The target is a protein-tyrosine-phosphatase from Alphaproteobacteria, possibly one domain of a longer protein: MPDDILVVCIANTCRSPMMDLLLQKALPQKNITSAGINANIDQPMNEYSAKLTAKLGIDCTGHKARQLTLQICQANQLIMVMEKCHIKDILSIDPTAKDKLVLVGKWQGDIEIMDPYGQNFEIYEKTFQLIKKAAFNWIKKLAIKS
The starting binder is an antibody Fv, a heavy and a light variable domain, each numbered sequentially from its own first residue: VH: QVQLQESGAEVMKPGASVKISCKATGYTITKHPVEWMKQRPGGGLEYIGEIFLFFDEEYYNEKFKGKATFTADTSSNTAYMQLSSLTSEDSAVYYCARHSGPPDYWGQGTTLTVSS VL: DIELTQSPATLSVTPGDSVSLSCRASQSVENYFHWYQQKSHEPPRLLIKYASTRMSGIPSRFSGSGSGTDFTLSINSVETEDFGMYFCGQSYDETSTFGGGTKLEIK

Structure prediction before any mutation:
Amino acid sequence: MPDDILVVCIANTCRSPMMDLLLQKALPQKNITSAGINANIDQPMNEYSAKLTAKLGIDCTGHKARQLTLQICQANQLIMVMEKCHIKDILSIDPTAKDKLVLVGKWQGDIEIMDPYGQNFEIYEKTFQLIKKAAFNWIKKLAIKS
Amino acid sequence: QVQLQESGAEVMKPGASVKISCKATGYTITKHPVEWMKQRPGGGLEYIGEIFLFFDEEYYNEKFKGKATFTADTSSNTAYMQLSSLTSEDSAVYYCARHSGPPDYWGQGTTLTVSS
Amino acid sequence: DIELTQSPATLSVTPGDSVSLSCRASQSVENYFHWYQQKSHEPPRLLIKYASTRMSGIPSRFSGSGSGTDFTLSINSVETEDFGMYFCGQSYDETSTFGGGTKLEIK
Repeated sequence: MPDDILVVCIANTCRSPMMDLLLQKALPQKNITSAGINANIDQPMNEYSAKLTAKLGIDCTGHKARQLTLQICQANQLIMVMEKCHIKDILSIDPTAKDKLVLVGKWQGDIEIMDPYGQNFEIYEKTFQLIKKAAFNWIKKLAIKS
Repeated sequence: QVQLQESGAEVMKPGASVKISCKATGYTITKHPVEWMKQRPGGGLEYIGEIFLFFDEEYYNEKFKGKATFTADTSSNTAYMQLSSLTSEDSAVYYCARHSGPPDYWGQGTTLTVSS
Repeated sequence: DIELTQSPATLSVTPGDSVSLSCRASQSVENYFHWYQQKSHEPPRLLIKYASTRMSGIPSRFSGSGSGTDFTLSINSVETEDFGMYFCGQSYDETSTFGGGTKLEIK
């Protein structure tokens, strides 16, 4: 089972930090990080995303958005993406990554988790519920250590 | 180390409800999903579903929706399963288990007998 | 639901024999596949996780192989404590399922 896991979205502020932090909390023995295909570099987690994630007792204040690079792709054994179109974008950065790319929504029937950016809080809340369910399903697949 | 202790055997009438407890020691139940399984005489195992308190998430096998309900008490480190509207088909041994990829630690089982 | 079919239903063997137990899934479960042992009046015991990873404390005479749809549990030189029921299980789908079991019994 993979120990180095990367979660990717576009900006690394709205979606991938939510999934990243949920997985880190549940799987502290693994190295779980996130990055953006076109990151808002050094920006904190989106305010709505942070509010929702913090309700689970998770400290979101340390997140800083970072740009996805070849080196980051190569450091990770599993790369989780939000949308199918992100696969092509990542392969343009690391052409060798195709066998480690999966949808965050794989276990919910390969659903895509759409970008909530620019939308109201209710849309972020729906997005968070999809991501929380995805995290739950992934945690069930990945070995948890006490 | 890790142990799951279930409540004792139950004999119930059809139409009643029963609540089976699963007390964990050696770990905190919020850190792992708690799975529930049914084993009928003759050995067949069925997955009922699970609860993951960390995310307030539950999953039920469609076959058991409306039959089983999961709850927990984090202060006592105990998970519960309630079975409602009991029939003779509910007579079985019921297990709780800790999820760690597969279920790795299992309770000792609770025998439920439903008879008139 | 993903159906798991175990064969044979019963294996009668003498201590020291080597055996293989088969489990076939109705669709691919990748490596999200596990083997359990259950002795009379006991809960199942996880032997092998993720097709081939032996759990801590499980003797090396137990090994698992396969991926996708076809899986095998091998026991080299069966010992008297090995007699009992063996189940396969999958965790690929949201609804986990189990095989019907193989009884390993003394000949």

Every structure and every outcome described here was computed; none was measured in a laboratory.

The site lies largely on the target's C-terminal helix, where F136 and I139 offer a greasy surface amid the lysines K132, K133, K140 and K141. Around it sit L22, K25 and A26 from another helix, L56 and I58, the loop residues M1, K106 and W107, and the tail residues A143 and I144. In the starting model, heavy F52, F54 and F55 covered the greasy surface, while heavy E50 paired with K140. On the light chain, E30 paired with K106 and E94 with K133, and Y32, Y50 and Y92 lay against M1, W107 and the end of the helix. This starting binder was the first template.

The first design combined three swaps: heavy E58Q, light E30D and light E94Q. It ranked far worse than the template, which stayed in place. In the template, light E30 and E94 formed salt bridges with K106 and K133, while heavy E58 sat at the edge of K133 and F136. The variant's own contacts could not be modelled reliably. A likely reason is charge: glutamine is close to glutamate in size but cannot form a salt bridge with a lysine. The three effects cannot be separated.

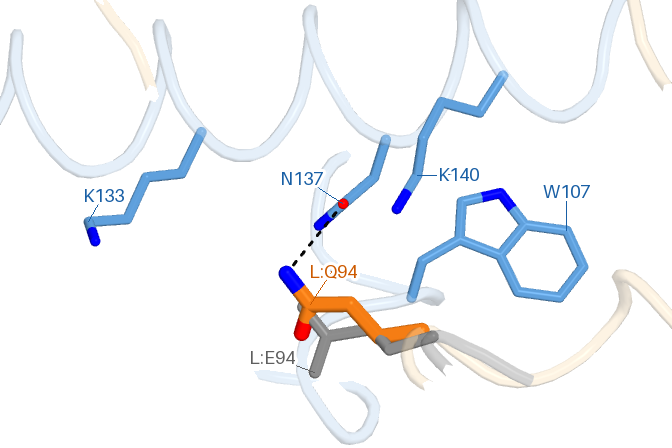
Light E94Q with target residues W107, K133, N137 and K140; the old side chain is gray, the new one orange and the target's residues blue. In every panel, a dashed line is a polar contact in that particular model; the description keeps to bonds found in a majority of the models.

The next design carried heavy F52L and G101L with light S91I and Y92I. Predicted affinity fell sharply, and the template was kept. Heavy F52 had lain against F136 and I139, and heavy G101 had run close to the stretch from K140 to I144. Light S91 and Y92 had each made a backbone hydrogen bond to K141, and the Y92 ring had also covered W107. No trustworthy pose was available for the new side chains. Leucine at 101 may have been too bulky for a place where glycine ran so close to the target, but the other swaps could be equally responsible.

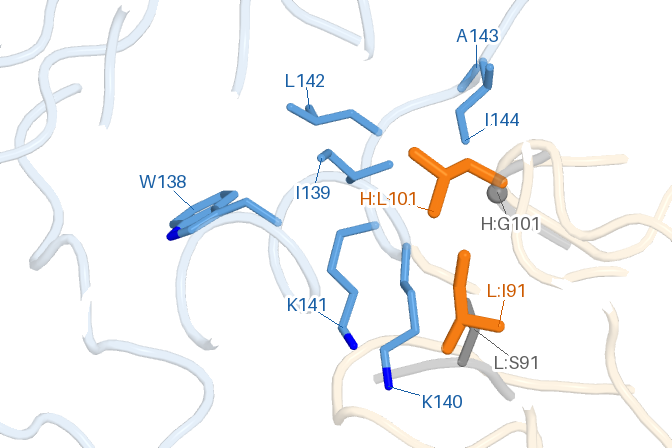
Heavy G101L and light S91I, laid onto the earlier design's pose, near target residues W138, I139, K140, K141, L142, A143 and I144.

Four swaps came together in the third design: heavy Y27F, R98S and S100A, and light Y92S. Predicted binding was weaker, so the template did not change. Heavy Y27 touched nothing on the target before or after, and R98 had only grazed S146. Heavy S100 lost its side-chain hydrogen bond to the backbone of I144, though A100 settled against A143 and gained a backbone-to-backbone bond with I144. Light S92 kept only slight contact with W107 and K141. Serine has no ring to cover a tryptophan, which may be part of the loss. Contacts from heavy H32, F54 and H99 also disappeared.

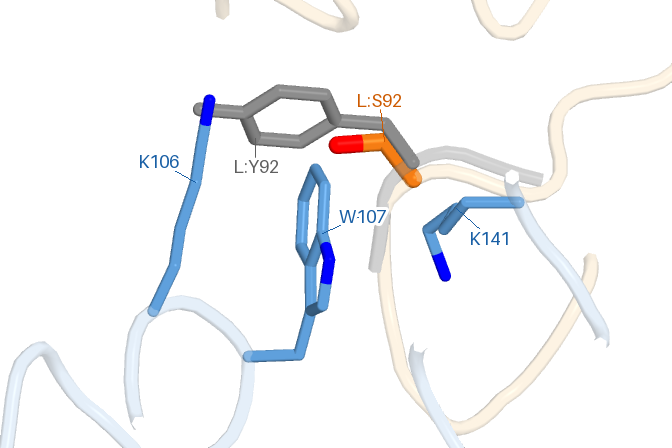
Light Y92S with target residues K106, W107 and K141.

Light Y92M then tested that position alone. The design ranked worse, and the template stood. M92 still lay against W107, but the backbone hydrogen bond from residue 92 to K141 was gone, as was a bond from light Y50 to the backbone of A143. Light E94 gained a hydrogen bond to N137, evidently without making up the difference. Methionine is greasy and flexible but not aromatic, so it may be a poorer partner for the tryptophan.

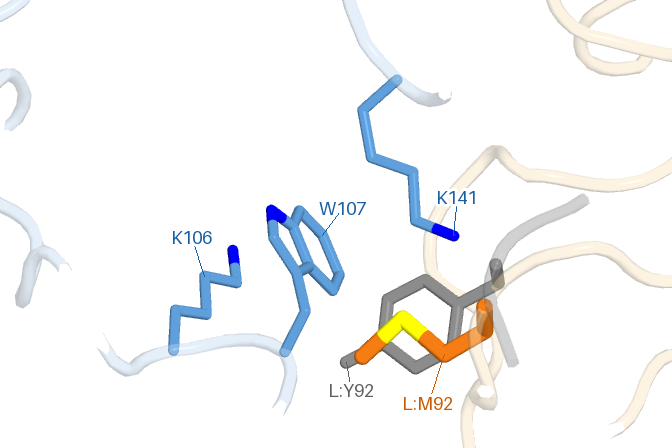
Light Y92M with target residues K106, W107 and K141.

Heavy F55L was also tried alone. It ranked far better than the template and replaced it. F55 had spread over L22, L56, K132, A135, F136 and I139. L55 touched only L22, A135 and F136, while keeping the backbone hydrogen bond to K132. Nearby, heavy P33 now met F136 and heavy F54 reached I58; light E94 exchanged its salt bridge with K133 for a hydrogen bond to N137. Fewer direct contacts came with a better rank, so the gain may lie in fit: leucine is still greasy but smaller, which could let its neighbors settle closer.

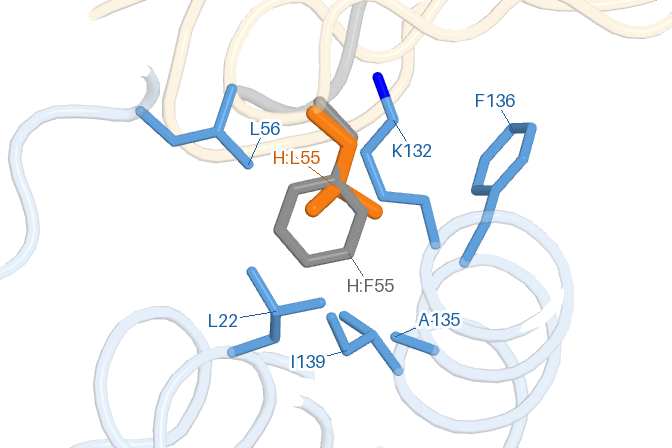
Heavy F55L with target residues L22, L56, K132, A135, F136 and I139.

On this new template, light E94I was the only swap. Predicted affinity fell by a large margin, and the design was set aside. E94 had been hydrogen-bonded to N137 and resting against it. I94 lost both contacts and made only a backbone hydrogen bond to K140. Isoleucine's side chain can neither hydrogen-bond nor carry charge, a plausible handicap beside an asparagine and several lysines.

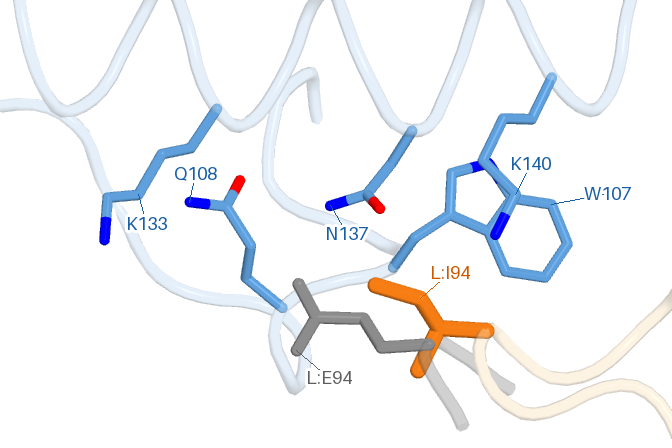
Light E94I with target residues W107, Q108, K133, N137 and K140.

Heavy E57S, again a single swap, was predicted to bind more weakly, and the template remained. E57 had formed a salt bridge with K132 and lain along both K132 and F136. S57 still met F136 but no longer engaged K132. The likeliest explanation is the lost charge pair, since serine is short and neutral.

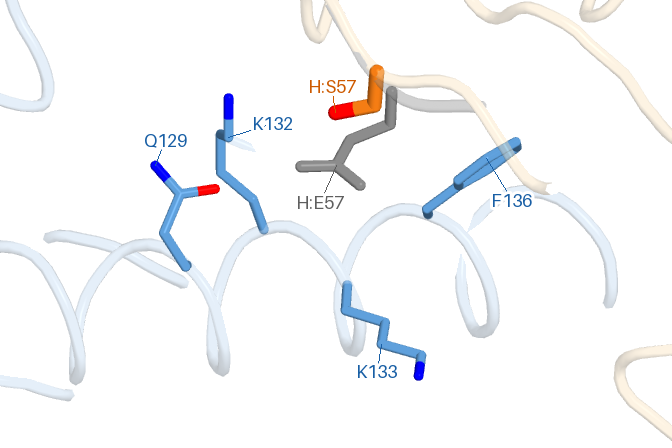
Heavy E57S with target residues Q129, K132, K133 and F136.

The following design joined heavy H99E, S100M and G101D to light Y92S. It was predicted to destabilize the complex, and the template was retained. D101 gained a salt bridge with K141 and contact with K140. Against that, E99 stayed on K140 without the hydrogen bond H99 had made to its backbone, M100 lost the bond to the backbone of I144, and S92 merely brushed W107. Heavy H32 also came away from I144. One new charge pair apparently did not repay losses spread so widely, though the model cannot say which mattered most.

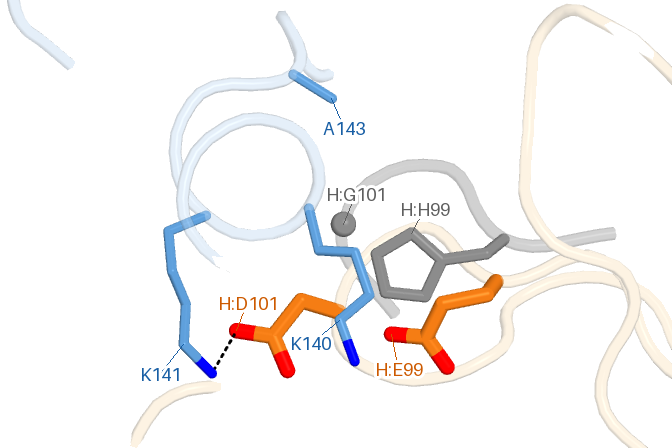
Heavy G101D and H99E with target residues K140, K141 and A143.

Three aromatic swaps followed: heavy H32Y and H99F with light Y32F. The design ranked better and became the template. Heavy Y32 still met I144, F99 still covered K140, and light F32 stayed on K141 while moving off W107. Several polar contacts vanished, including the hydrogen bonds of H99 and S100 and the salt bridge between light E30 and K106. In their place, heavy E35, itself unchanged, formed a salt bridge with K140. That buried-side pairing of opposite charges may have helped, but the contacts alone do not clearly explain the gain, nor show which swap earned it.

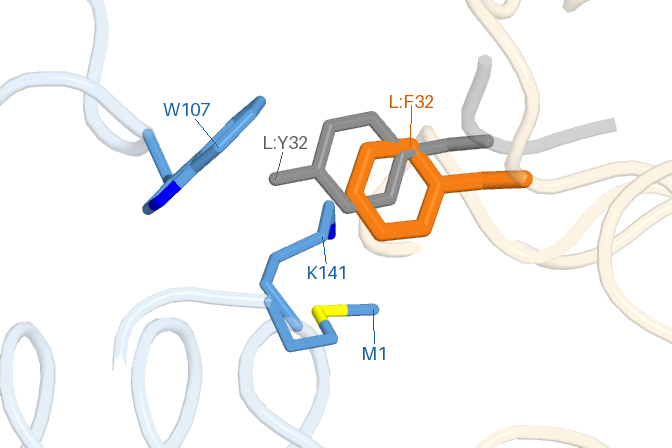
Light Y32F with target residues M1, W107 and K141.

Heavy Y32G, Y59F and S100G were tested together next. Predicted binding was far weaker, and the template was unchanged. G32 no longer reached I144, while F59 gained contact with F136 and G100 stayed as loosely placed near A143 and I144 as S100 had been. The salt bridge from heavy E35 to K140 also broke. Glycine has no side chain with which to cover I144, so Y32G is a reasonable suspect, but not a proven one.

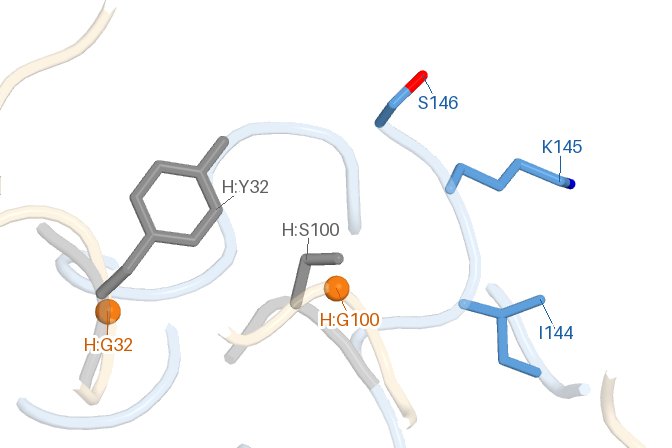
Heavy Y32G and S100G with target residues I144, K145 and S146.

The next design held heavy D56E, S100N and P102A, and light Y50F. It was predicted to bind more tightly, and it took over as the template. E56 now rested on L56, which D56 had only skimmed. N100 hydrogen-bonded to the backbone of I144 and lay against that residue. Light F50 shifted from M1 to A143, while light F32 picked up M1. Heavy residue 102 touched nothing in either version. Asparagine's longer polar side chain may have helped secure the target's tail, though the credit cannot be divided.

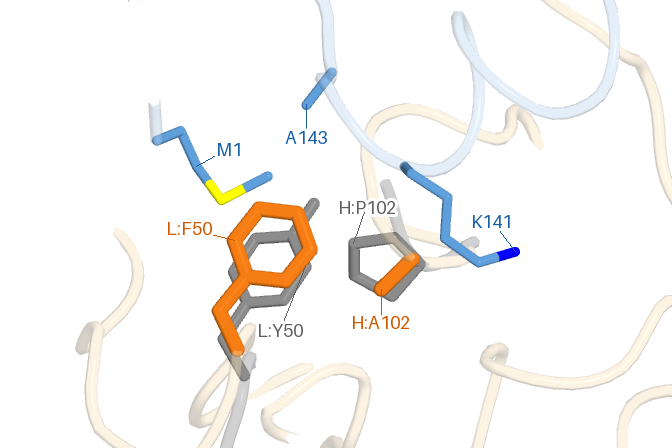
Light Y50F and heavy P102A with target residues M1, K141 and A143.

Heavy K31R, F99L and N100M were then combined with light N31L. The design ranked far worse, leaving the template as it was. L99 still covered K140, but M100 gave up the hydrogen bond to the backbone of I144 and leaned on S146 instead. Residue 31 was peripheral on both chains. The heavy E35 salt bridge with K140 was lost, and light F50 moved from A143 to I144. Methionine cannot replace asparagine's polar contact, which may account for some of the drop.

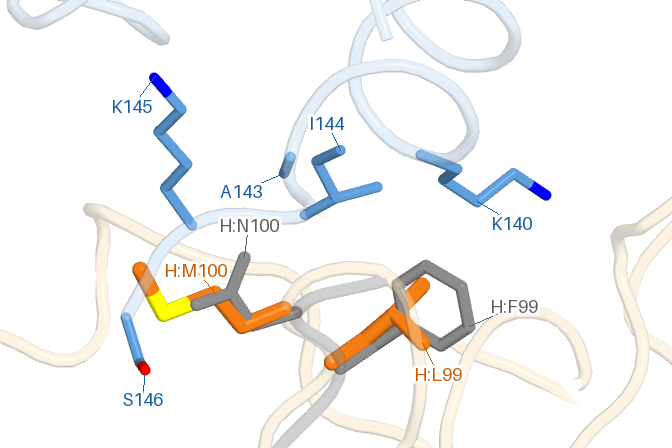
Heavy N100M and F99L with target residues K140, A143, I144, K145 and S146.

Heavy Y32M, E50D and L55S formed the next set. Predicted affinity dropped steeply, and the template held. M32 kept its contact with I144, and D50 kept the salt bridge with K140 but no longer lay against F136. S55 retained only the backbone hydrogen bond to K132, abandoning L22, A135 and F136. Serine is small and polar, a probable mismatch for that greasy patch, although three swaps share the result.

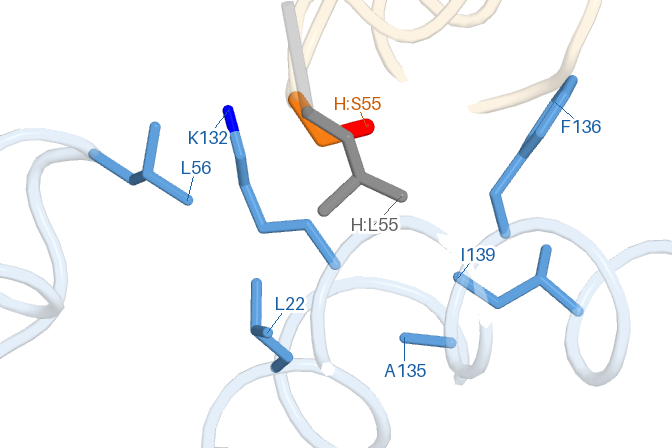
Heavy L55S with target residues L22, L56, K132, A135, F136 and I139.

Heavy P33D and F99G came with light S91Y. This design ranked worse and was not carried forward. D33 made only loose contact with F136, and G99 left K140 uncovered. Y91 added contact with K140 and kept the backbone hydrogen bond to K141. Elsewhere, the heavy E35 salt bridge and the light E94 bond to N137 disappeared. Losing the phenylalanine side chain at 99 probably cost more than Y91 returned, but that remains a guess.

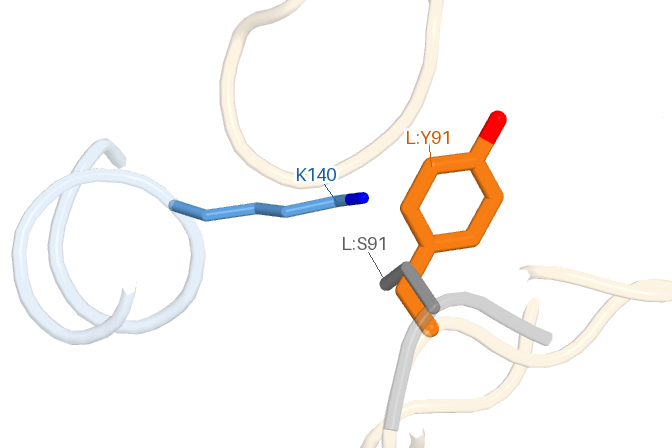
Light S91Y with target residue K140.

Heavy E50L and G101Y were joined by light F32V and F50K. Predicted binding was much weaker, and the template survived. L50 still met F136 but lost its salt bridge with K140, while Y101 gained A143. Light V32 touched nothing, where F32 had covered M1, W107 and K141, and K50 exchanged A143 for a faint contact with M1. Placing a lysine on a lysine-rich surface invites repulsion, one possible cause among several.

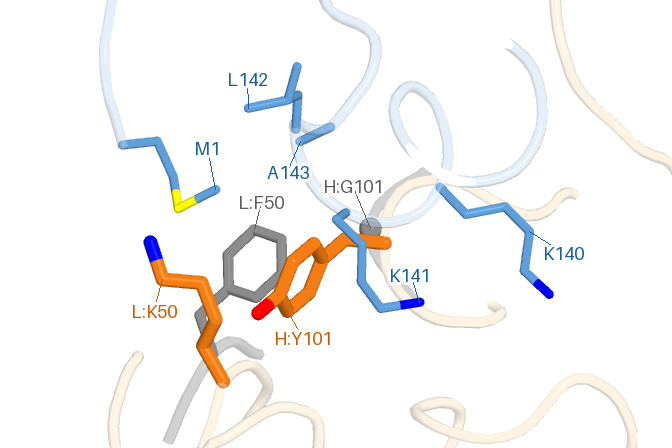
Heavy G101Y and light F50K with target residues M1, K140, K141, L142 and A143.

The overall best was therefore the design with heavy H32Y, F55L, D56E, H99F, S100N and P102A, and light Y32F and Y50F. It ranked far better than the starting binder: VH: QVQLQESGAEVMKPGASVKISCKATGYTITKYPVEWMKQRPGGGLEYIGEIFLFLEEEYYNEKFKGKATFTADTSSNTAYMQLSSLTSEDSAVYYCARFNGAPDYWGQGTTLTVSS VL: DIELTQSPATLSVTPGDSVSLSCRASQSVENFFHWYQQKSHEPPRLLIKFASTRMSGIPSRFSGSGSGTDFTLSINSVETEDFGMYFCGQSYDETSTFGGGTKLEIK

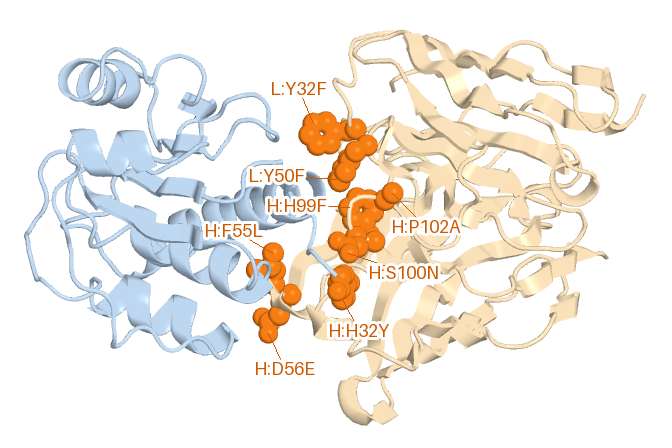
The whole final complex, target pale blue and binder pale orange, with the side chains that differ from the start as orange spheres.

The predictions favor a binder that is greasy at its center and acidic around it. Heavy 55 needs a mid-sized greasy side chain: leucine alone far outranked phenylalanine, and a set containing serine fell far behind. Heavy F52 and F54 complete the cover over F136, I139 and the L22 to A26 helix, though F52 was changed only within a group and F54 never. Glutamates suit the lysines. Heavy E57 and light E94 have the clearest support, since replacing either one alone hurt; heavy E50 and light E30 rest on grouped evidence. Light 92 is best left as tyrosine over W107, as methionine alone ranked worse and every set with serine or isoleucine there also lost ground. Less certainly, aromatic residues suit heavy 32 and 99 and light 32 and 50, and asparagine suits heavy 100 beside the backbone of I144. What to avoid is removing acids that face lysines, adding positive charge there, or trimming the side chains that cover the greasy patch and W107. Substitutions at heavy G101 never appeared in a design that improved, but they never appeared alone either, so caution there is only a provisional rule.